Biochemist: How does a binder grip proline-rich, aromatic loops and a largely nonpolar helix? That is the site on our target, an ECF transporter S component from Candidatus Marsarchaeota group 2.

The target reads: MSSRRITQSRRIAVMAVLAPVAYLLSLQPKIPFPPLPFLALELWEVPVYFALLFYDFRTALGVEAIVFLVIMSTESYLLLGPVYNLIAVLLTMLGYMFAERLSAGWSKLGVATGVAFRVAGMSLVNWSLLRYPPPVGFSIPVHVLDATLWLYGVFNAVVAAYSLTLALLLNTAVRRSLKVRRA

The starting minibinder reads: SLAEVEAAFDRVVEASEKLGRSLQRYIESVVKDWLGDGDDEELERALADVERDADELLRARKEFLRALAAA

Computed backbone of the complex, before any changes:
């Protein structure tokens, strides 16, 4: 009983720190993805993946959920962007965790399967939903989707790869810093 | 030849960038229409531009695959 309460308190405290960091990163100037400039290269996913690596999946979901809710409350017309981002990040985390179950501690495999899950899942989501009118998609003609689907895949691969890699580097740096302080 | 493959690839990249710009304009027009600020003529032109640029990309991709197969 008290052990569960302490763990829940730590989870809430971590979410209270990492979610604002992710939100502040989402406010930073965005680098448009050159082939599809309406897609932006951002850093807000890094704290979510760091929460996954340093703590657990529930904590990472908590961080993502808070960031999603904050963005939704400040955006006047967009269910689409934040919801698509939510799905993409979830797929990335599930892919990373899948590799962790198969080959604990081999982070390169985790990055690879995180990328693969995100690209495959978001390719299906984009092809299935972007053809419909708002709020589901953007009324994109099917032949245009067929022509551009590989570009959405490249975007998702790039974002997942750098975001997971930065989170891994951050996790290593934080763990090294904690070890030095205790030594 | 490798030069022909590289030239065909460059055309795919160029067509992709052109389509990306027209698709962005089209998406912006679709969102404006949903929010009630739409201009029907702008939306129709943006759609036509996107379809034209997508056809160009599909042709460029076909030419690239043919060049690659011949190499």
């Amino acid at each position: 009983m008290s052990s569960r309460r302490i763990t829940q308190s730590r989870r809430i405290a971590v979410m209270a720190v990492l979610a604002p960091v992710a939100y502040l990163l989402s406010l930073q100037p965005k680098i448009p993805f050159p082939p599809l400039p309406f897609l932006a290269l951002e850093l807000w996913e890094v704290p979510v993946y760091f929460a996954l690596l340093f703590y657990d999946f529930r904590t990472a979901l908590g961080v993502e959920a808070i960031v999603f809710l904050v963005i939704m409350s400040t955006e006047s017309y967009l269910l689409l962007g934040p919801v698509y981002n939510l799905i993409a990040v979830l797929l990335t985390m599930l892919g990373y965790m899948f590799a962790e179950r198969l080959s604990a501690g081999w982070s390169k495999l985790g990055v690879a399967t995180g990328v693969a899950f995100r690209v495959a899942g978001m390719s299906l989501v984009n092809w299935s939903l972007l053809r419909y009118p708002p709020p589901v998609g953007f009324s994109i003609p099917v032949h245009v989707l067929d022509a551009t689907l590989w570009l959405y895949g490249v975007f998702n691969a790039v974002v997942a790869a750098y975001s997971l890699t930065l989170a891994l580097l951050l996790n290593t740096a934080v763990r090294r810093s904690l070890k030095v302080r205790r030594a | 030849s490798l030069a022909e493959v590289e030239a065909a690839f460059d055309r795919v990249v160029e067509a992709s960038e052109k389509l990306g710009r027209s698709l962005q304009r089209y998406i912006e027009s679709v969102v404006k229409d949903w929010l009630g600020d739409g201009d029907d003529e702008e939306l129709e032109r943006a759609l036509a531009d996107v379809e034209r640029d997508a056809d160009e990309l599909l042709r460029a991709r076909k030419e690239f695959l043919r060049a690659l197969a011949a190499a």

Structural biologist: Binder helix 1 lies mainly against the loops, and helix 2 against the target's helix. The structures are models, so every effect on binding is a prediction, not a measurement.

Biochemist: What do p.Leu19Ala and p.Leu57Met do to the binder?

Structural biologist: Predicted binding is essentially unchanged. In helix 1, Ala19 gives up the target's Thr148. In helix 2, Met57 keeps Ala147 and adds Thr148, Trp150 and Leu151, without evident benefit. The start remains the current lead.

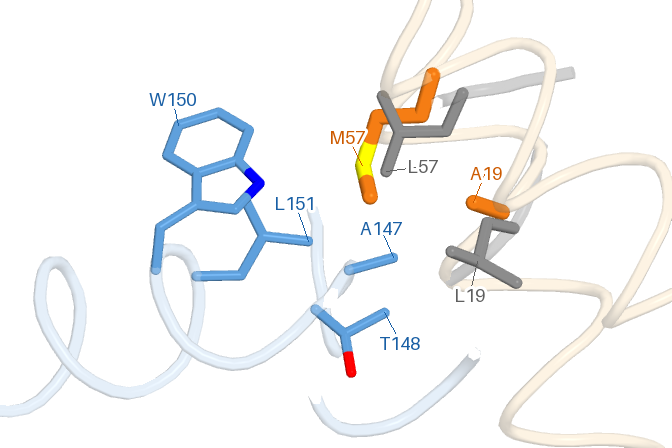
Mutations p.Leu57Met and p.Leu19Ala near Ala147, Thr148 and Trp150, with old side chains gray, new ones orange and target residues blue. Each close-up shows one of several predicted models, with close polar atoms joined by dashes; the discussion ignores those that don't recur across predictions.

Biochemist: And p.Ile27Pro, in helix 1?

Structural biologist: It is computed to be unfavorable. Isoleucine touches the target's Phe38 and Phe138, proline only Phe138, and binder Leu23 loses Ile140. Lacking a backbone NH, proline may also strain the helix.

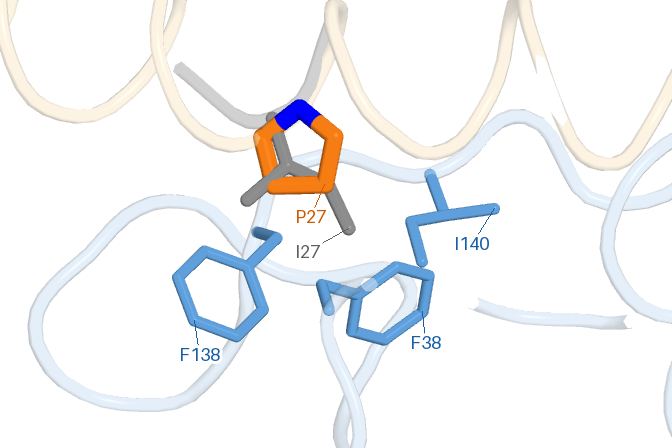
Mutation p.Ile27Pro near target Phe38, Phe138 and Ile140.

Biochemist: What about p.Val50Ile, p.Glu51Lys and p.Ala54Lys in helix 2?

Structural biologist: Predicted binding is sharply reduced, and no reliable arrangement emerges. In the current lead, Val50 and Ala54 meet the target's Val144, and Glu51 meets His143. Lysine may fit alanine's space poorly, but the mutations cannot be separated.

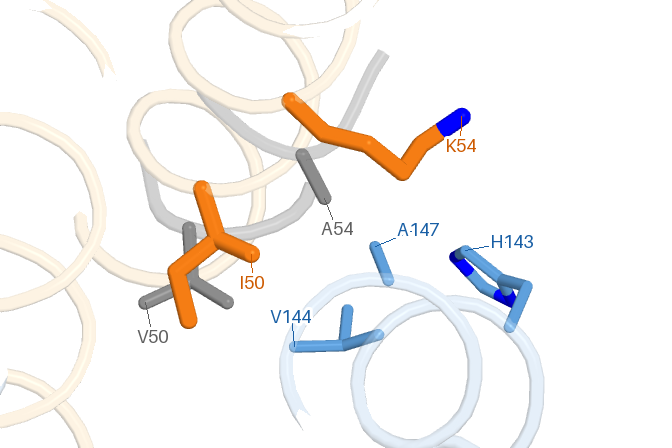
Mutations p.Ala54Lys and p.Val50Ile near target His143, Val144 and Ala147.

Biochemist: Suppose we combine p.Leu23Lys and p.Glu51Ile?

Structural biologist: The pair is computed to be strongly unfavorable, leaving the binder's placement uncertain. Leu23 normally rests against the target's Phe38 and Ile140, where burying a charge would probably be costly. Replacing Glu51 beside His143 may contribute too.

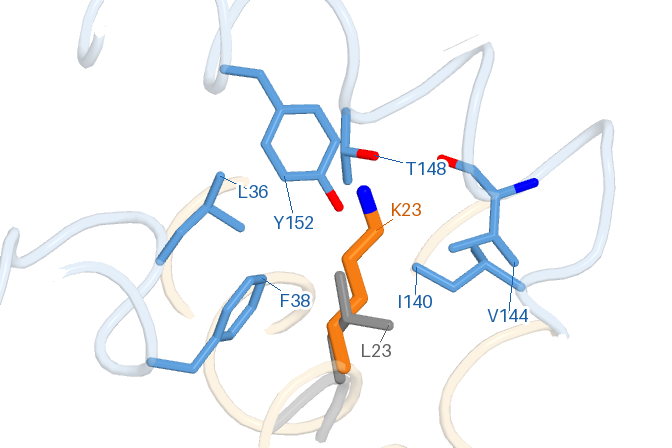
Mutation p.Leu23Lys, overlaid on the earlier design's pose, near target Phe38 and Ile140.

Biochemist: How do p.Tyr26Arg and p.Glu51Asp fare?

Structural biologist: They reduce predicted binding. Asp51 gains a hydrogen bond to the target's His143. But Tyr26 lies against Ser139 and Pro141 and hydrogen-bonds to the Ser139 backbone, whereas arginine only grazes Ser139. Losing the ring plausibly outweighs the gain.

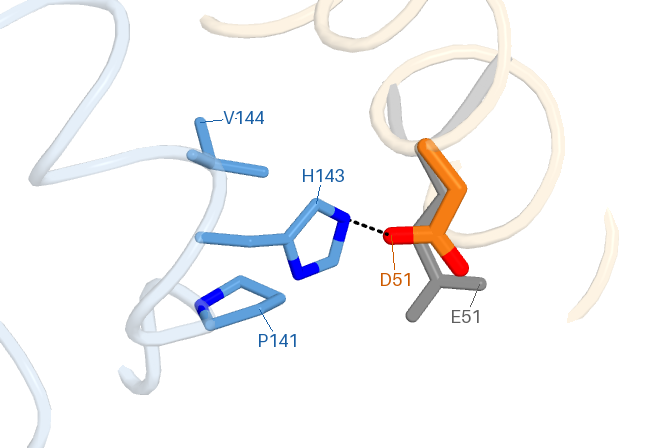
Mutation p.Glu51Asp near target Pro141, His143 and Val144.

Biochemist: What comes of p.Gln24Glu, p.Ile27Gln and p.Val31Met in helix 1?

Structural biologist: Predicted binding is improved, making this the current lead. Glu24 retains the target's Phe38, and Gln27 both Phe38 and Phe138. Met31 adds Pro134 to valine's Tyr77 and Phe138, though binder Leu35 loses Tyr77. Methionine's reach may help, but the credit belongs to the set.

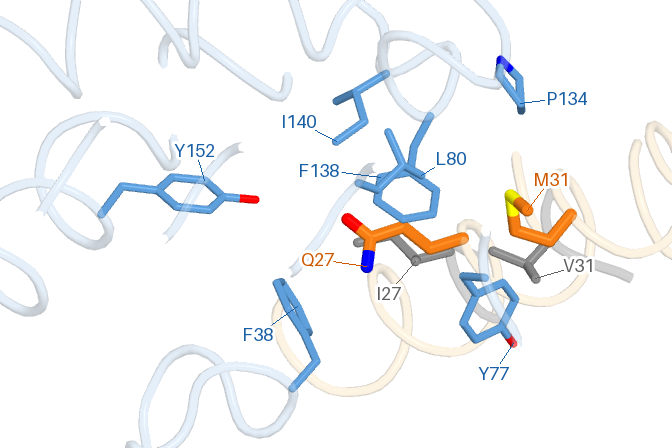
Mutations p.Val31Met and p.Ile27Gln near target Phe38, Tyr77, Pro134 and Phe138.

Biochemist: What if we add p.Glu17Leu and p.Leu43His?

Structural biologist: That is computed to be favorable, and both join the current lead. Glu17 only brushes the target's Pro34 and Pro35, while leucine settles against Pro34, as suits a nonpolar ring. Neither residue at 43, in helix 2, makes lasting target contact, so its role is unclear.

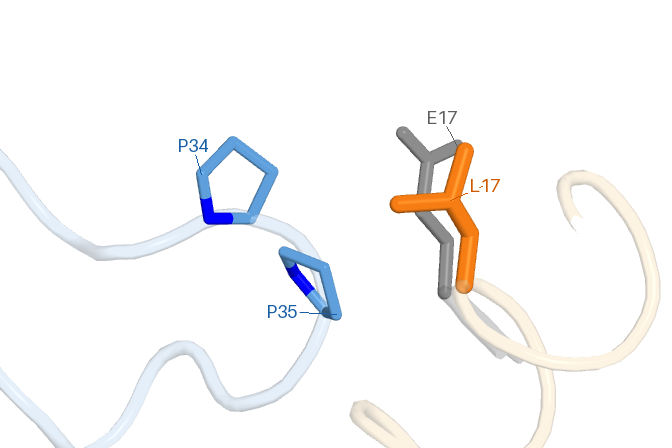
Mutation p.Glu17Leu beside target Pro34 and Pro35.

Biochemist: And p.Leu19Asp, p.Gly20Ser and p.Glu24Ala?

Structural biologist: Together they reduce predicted binding. Unlike glycine, Ser20 hydrogen-bonds to the target's Pro35 backbone. However, Asp19 scarcely reaches Thr148, Ala24 loses glutamate's contact with Pro37, and binder Leu17 leaves Pro34. Poorer loop packing may be responsible.

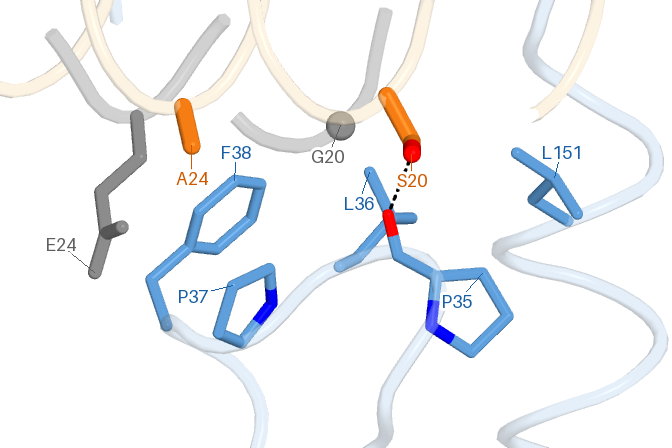
Mutations p.Gly20Ser and p.Glu24Ala near target Pro35, Pro37 and Phe38.

Biochemist: What happens with p.Gln27Phe and p.Met31Val?

Structural biologist: Predicted binding is greatly reduced. Phe27 additionally reaches the target's Ile140, but binder Leu23 loses it and Val30 loses Ser139. Val31 holds none of methionine's partners. Valine does make contacts in the starting design, so the bulky ring may be displacing its neighbors.

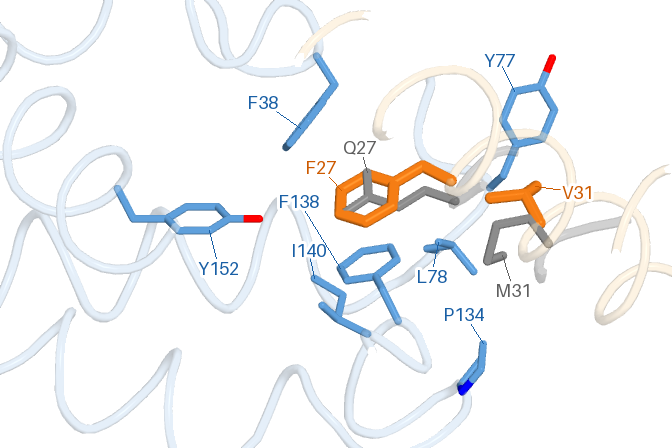
Mutations p.Gln27Phe and p.Met31Val near target Phe38, Tyr77, Pro134, Phe138 and Ile140.

Biochemist: How about p.Gln27Asp with p.Val50Met?

Structural biologist: This variant is computed to be unfavorable. Asp27 loses the target's Phe38, and binder residues 26, 30 and 31 each shed a loop contact. Met50 adds Pro141 and Arg61 bonds to the Asp146 backbone, apparently without compensating. A short, charged side chain probably suits the phenylalanines poorly.

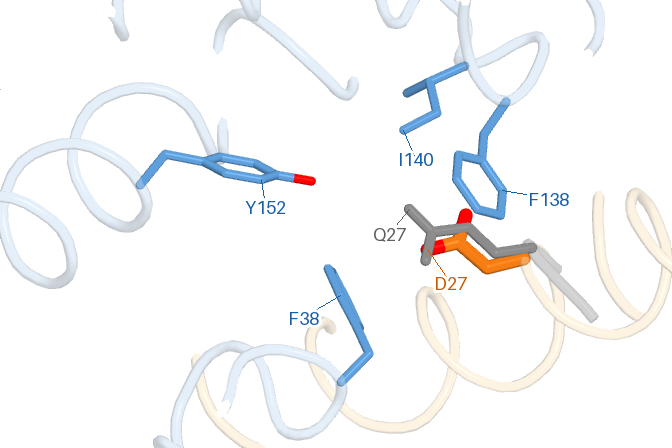
Mutation p.Gln27Asp near target Phe38 and Phe138.

Biochemist: What does p.Leu19Ala do alone?

Structural biologist: It improves predicted binding and enters the current lead. Contact with the target's Thr148 disappears, but binder Ser16 meets Leu151, and Arg61 hydrogen-bonds to the backbone of Asp146 and Ala147. A small, neutral residue may let the helices settle differently. Its earlier pairing with Met57, on another background, showed no gain, so context seems to matter.

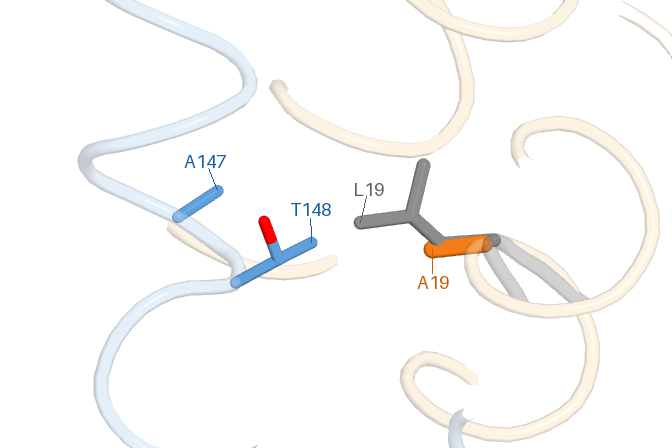
Mutation p.Leu19Ala near target Ala147 and Thr148.

Biochemist: And p.Glu24Ile with p.Arg61Trp?

Structural biologist: The combination is computed to be highly unfavorable. Trp61, in helix 2, still touches the target's Trp150 but loses arginine's backbone hydrogen bonds. Ile24 loses Pro37, while binder Gln27 leaves Phe38 and Leu57 leaves Ala147. Either mutation could be responsible.

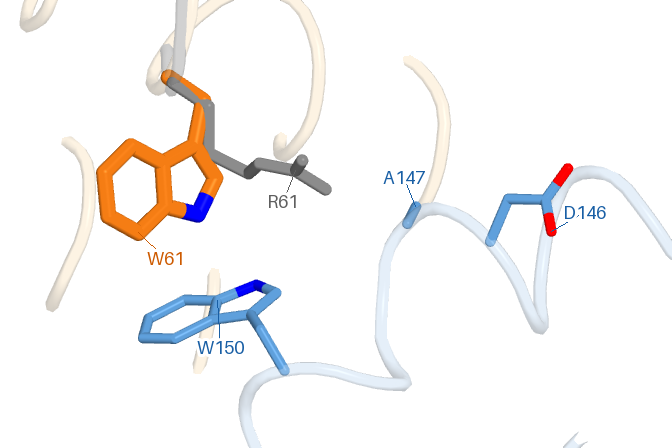
Mutation p.Arg61Trp near target Asp146, Ala147 and Trp150.

Biochemist: What about p.Leu58Ile, in helix 2?

Structural biologist: Predicted binding is about the same, so the current lead stands. Both isomers touch the target's Ala147. Binder Asp55 gains a hydrogen bond to His143 while Arg61 loses its bond to Asp146, perhaps an even trade.

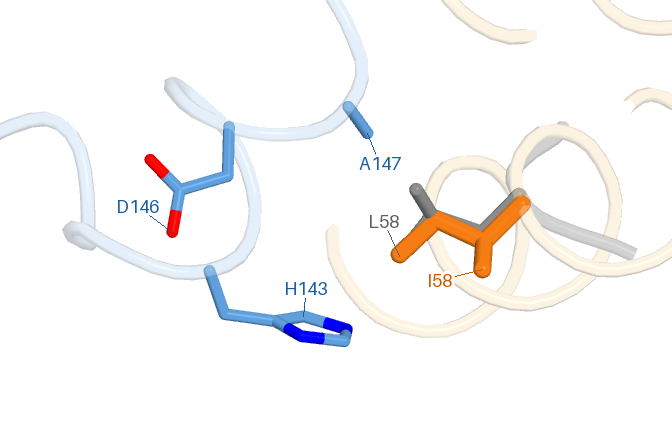
Mutation p.Leu58Ile near target His143, Asp146 and Ala147.

Biochemist: Where do p.Gln27Leu and p.Asp55His take us?

Structural biologist: Predicted binding is reduced. His55 loses aspartate's marginal contact with the target's His143. Leu27 keeps both phenylalanines and reaches Ile140, which binder Leu23 then loses. That echoes Phe27, suggesting the two positions compete for space.

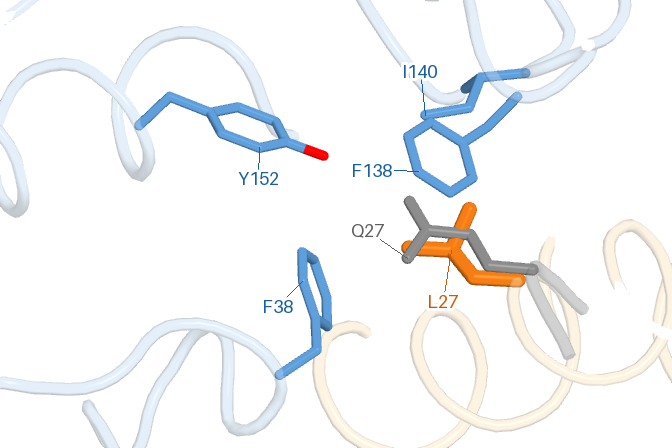
Mutation p.Gln27Leu near target Phe38, Phe138 and Ile140.

Biochemist: And p.Leu17Met, p.Tyr26Leu and p.Asp55Glu?

Structural biologist: They are computed to be unfavorable. Leu26 merely skims the target's Pro141, surrendering tyrosine's packing and its Ser139 hydrogen bond, a likely cost. Met17 keeps Pro34 but not Pro35, Glu55 finds no stable partner, and binder Arg61 loses its Asp146 bond.

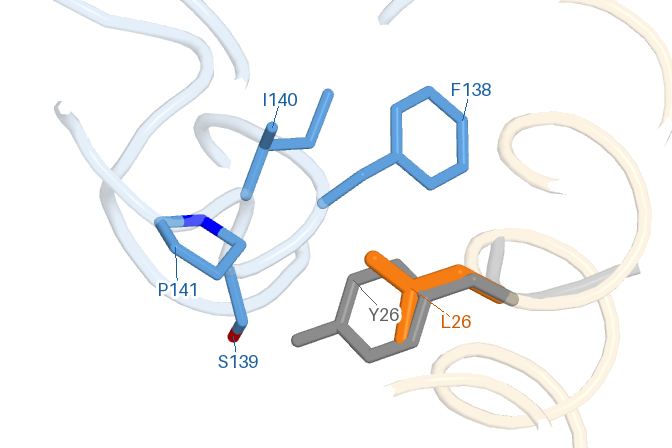
Mutation p.Tyr26Leu near target Ser139, Ile140 and Pro141.

Biochemist: Which design comes out best overall?

Structural biologist: The one carrying p.Glu17Leu, p.Leu19Ala, p.Gln24Glu, p.Ile27Gln, p.Val31Met and p.Leu43His. Predicted binding is greatly improved over the start, with a confidently modeled interface.

Its sequence reads: SLAEVEAAFDRVVEASLKAGRSLERYQESVMKDWLGDGDDEEHERALADVERDADELLRARKEFLRALAAA

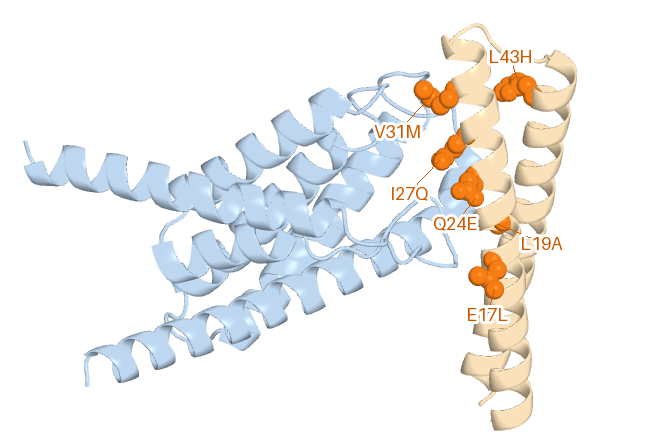
The final complex, with the target pale blue, the binder pale orange and side chains differing from the start as orange spheres.

Biochemist: So what does this target want from a binder?

Structural biologist: In binder helix 1, the predictions favor nonpolar Leu17, Leu23 and Met31 against the target's prolines and aromatic rings, and Tyr26 for both packing and a backbone hydrogen bond. They also favor a small residue at 19, Glu24 along Pro37 and Phe38, and slender, neutral Gln27 across Phe38 and Phe138.

In helix 2, they favor compact Val50 and Ala54 against the target's Val144, Glu51 beside His143, leucine or isoleucine at 58 against Ala147, and Arg61 donating hydrogen bonds to the target's backbone.

They discourage proline, aspartate, leucine or phenylalanine at binder position 27, lysine at 23 or 54, and replacing Tyr26 or Arg61. Most of that evidence comes from combined mutations, so individual preferences remain inferences.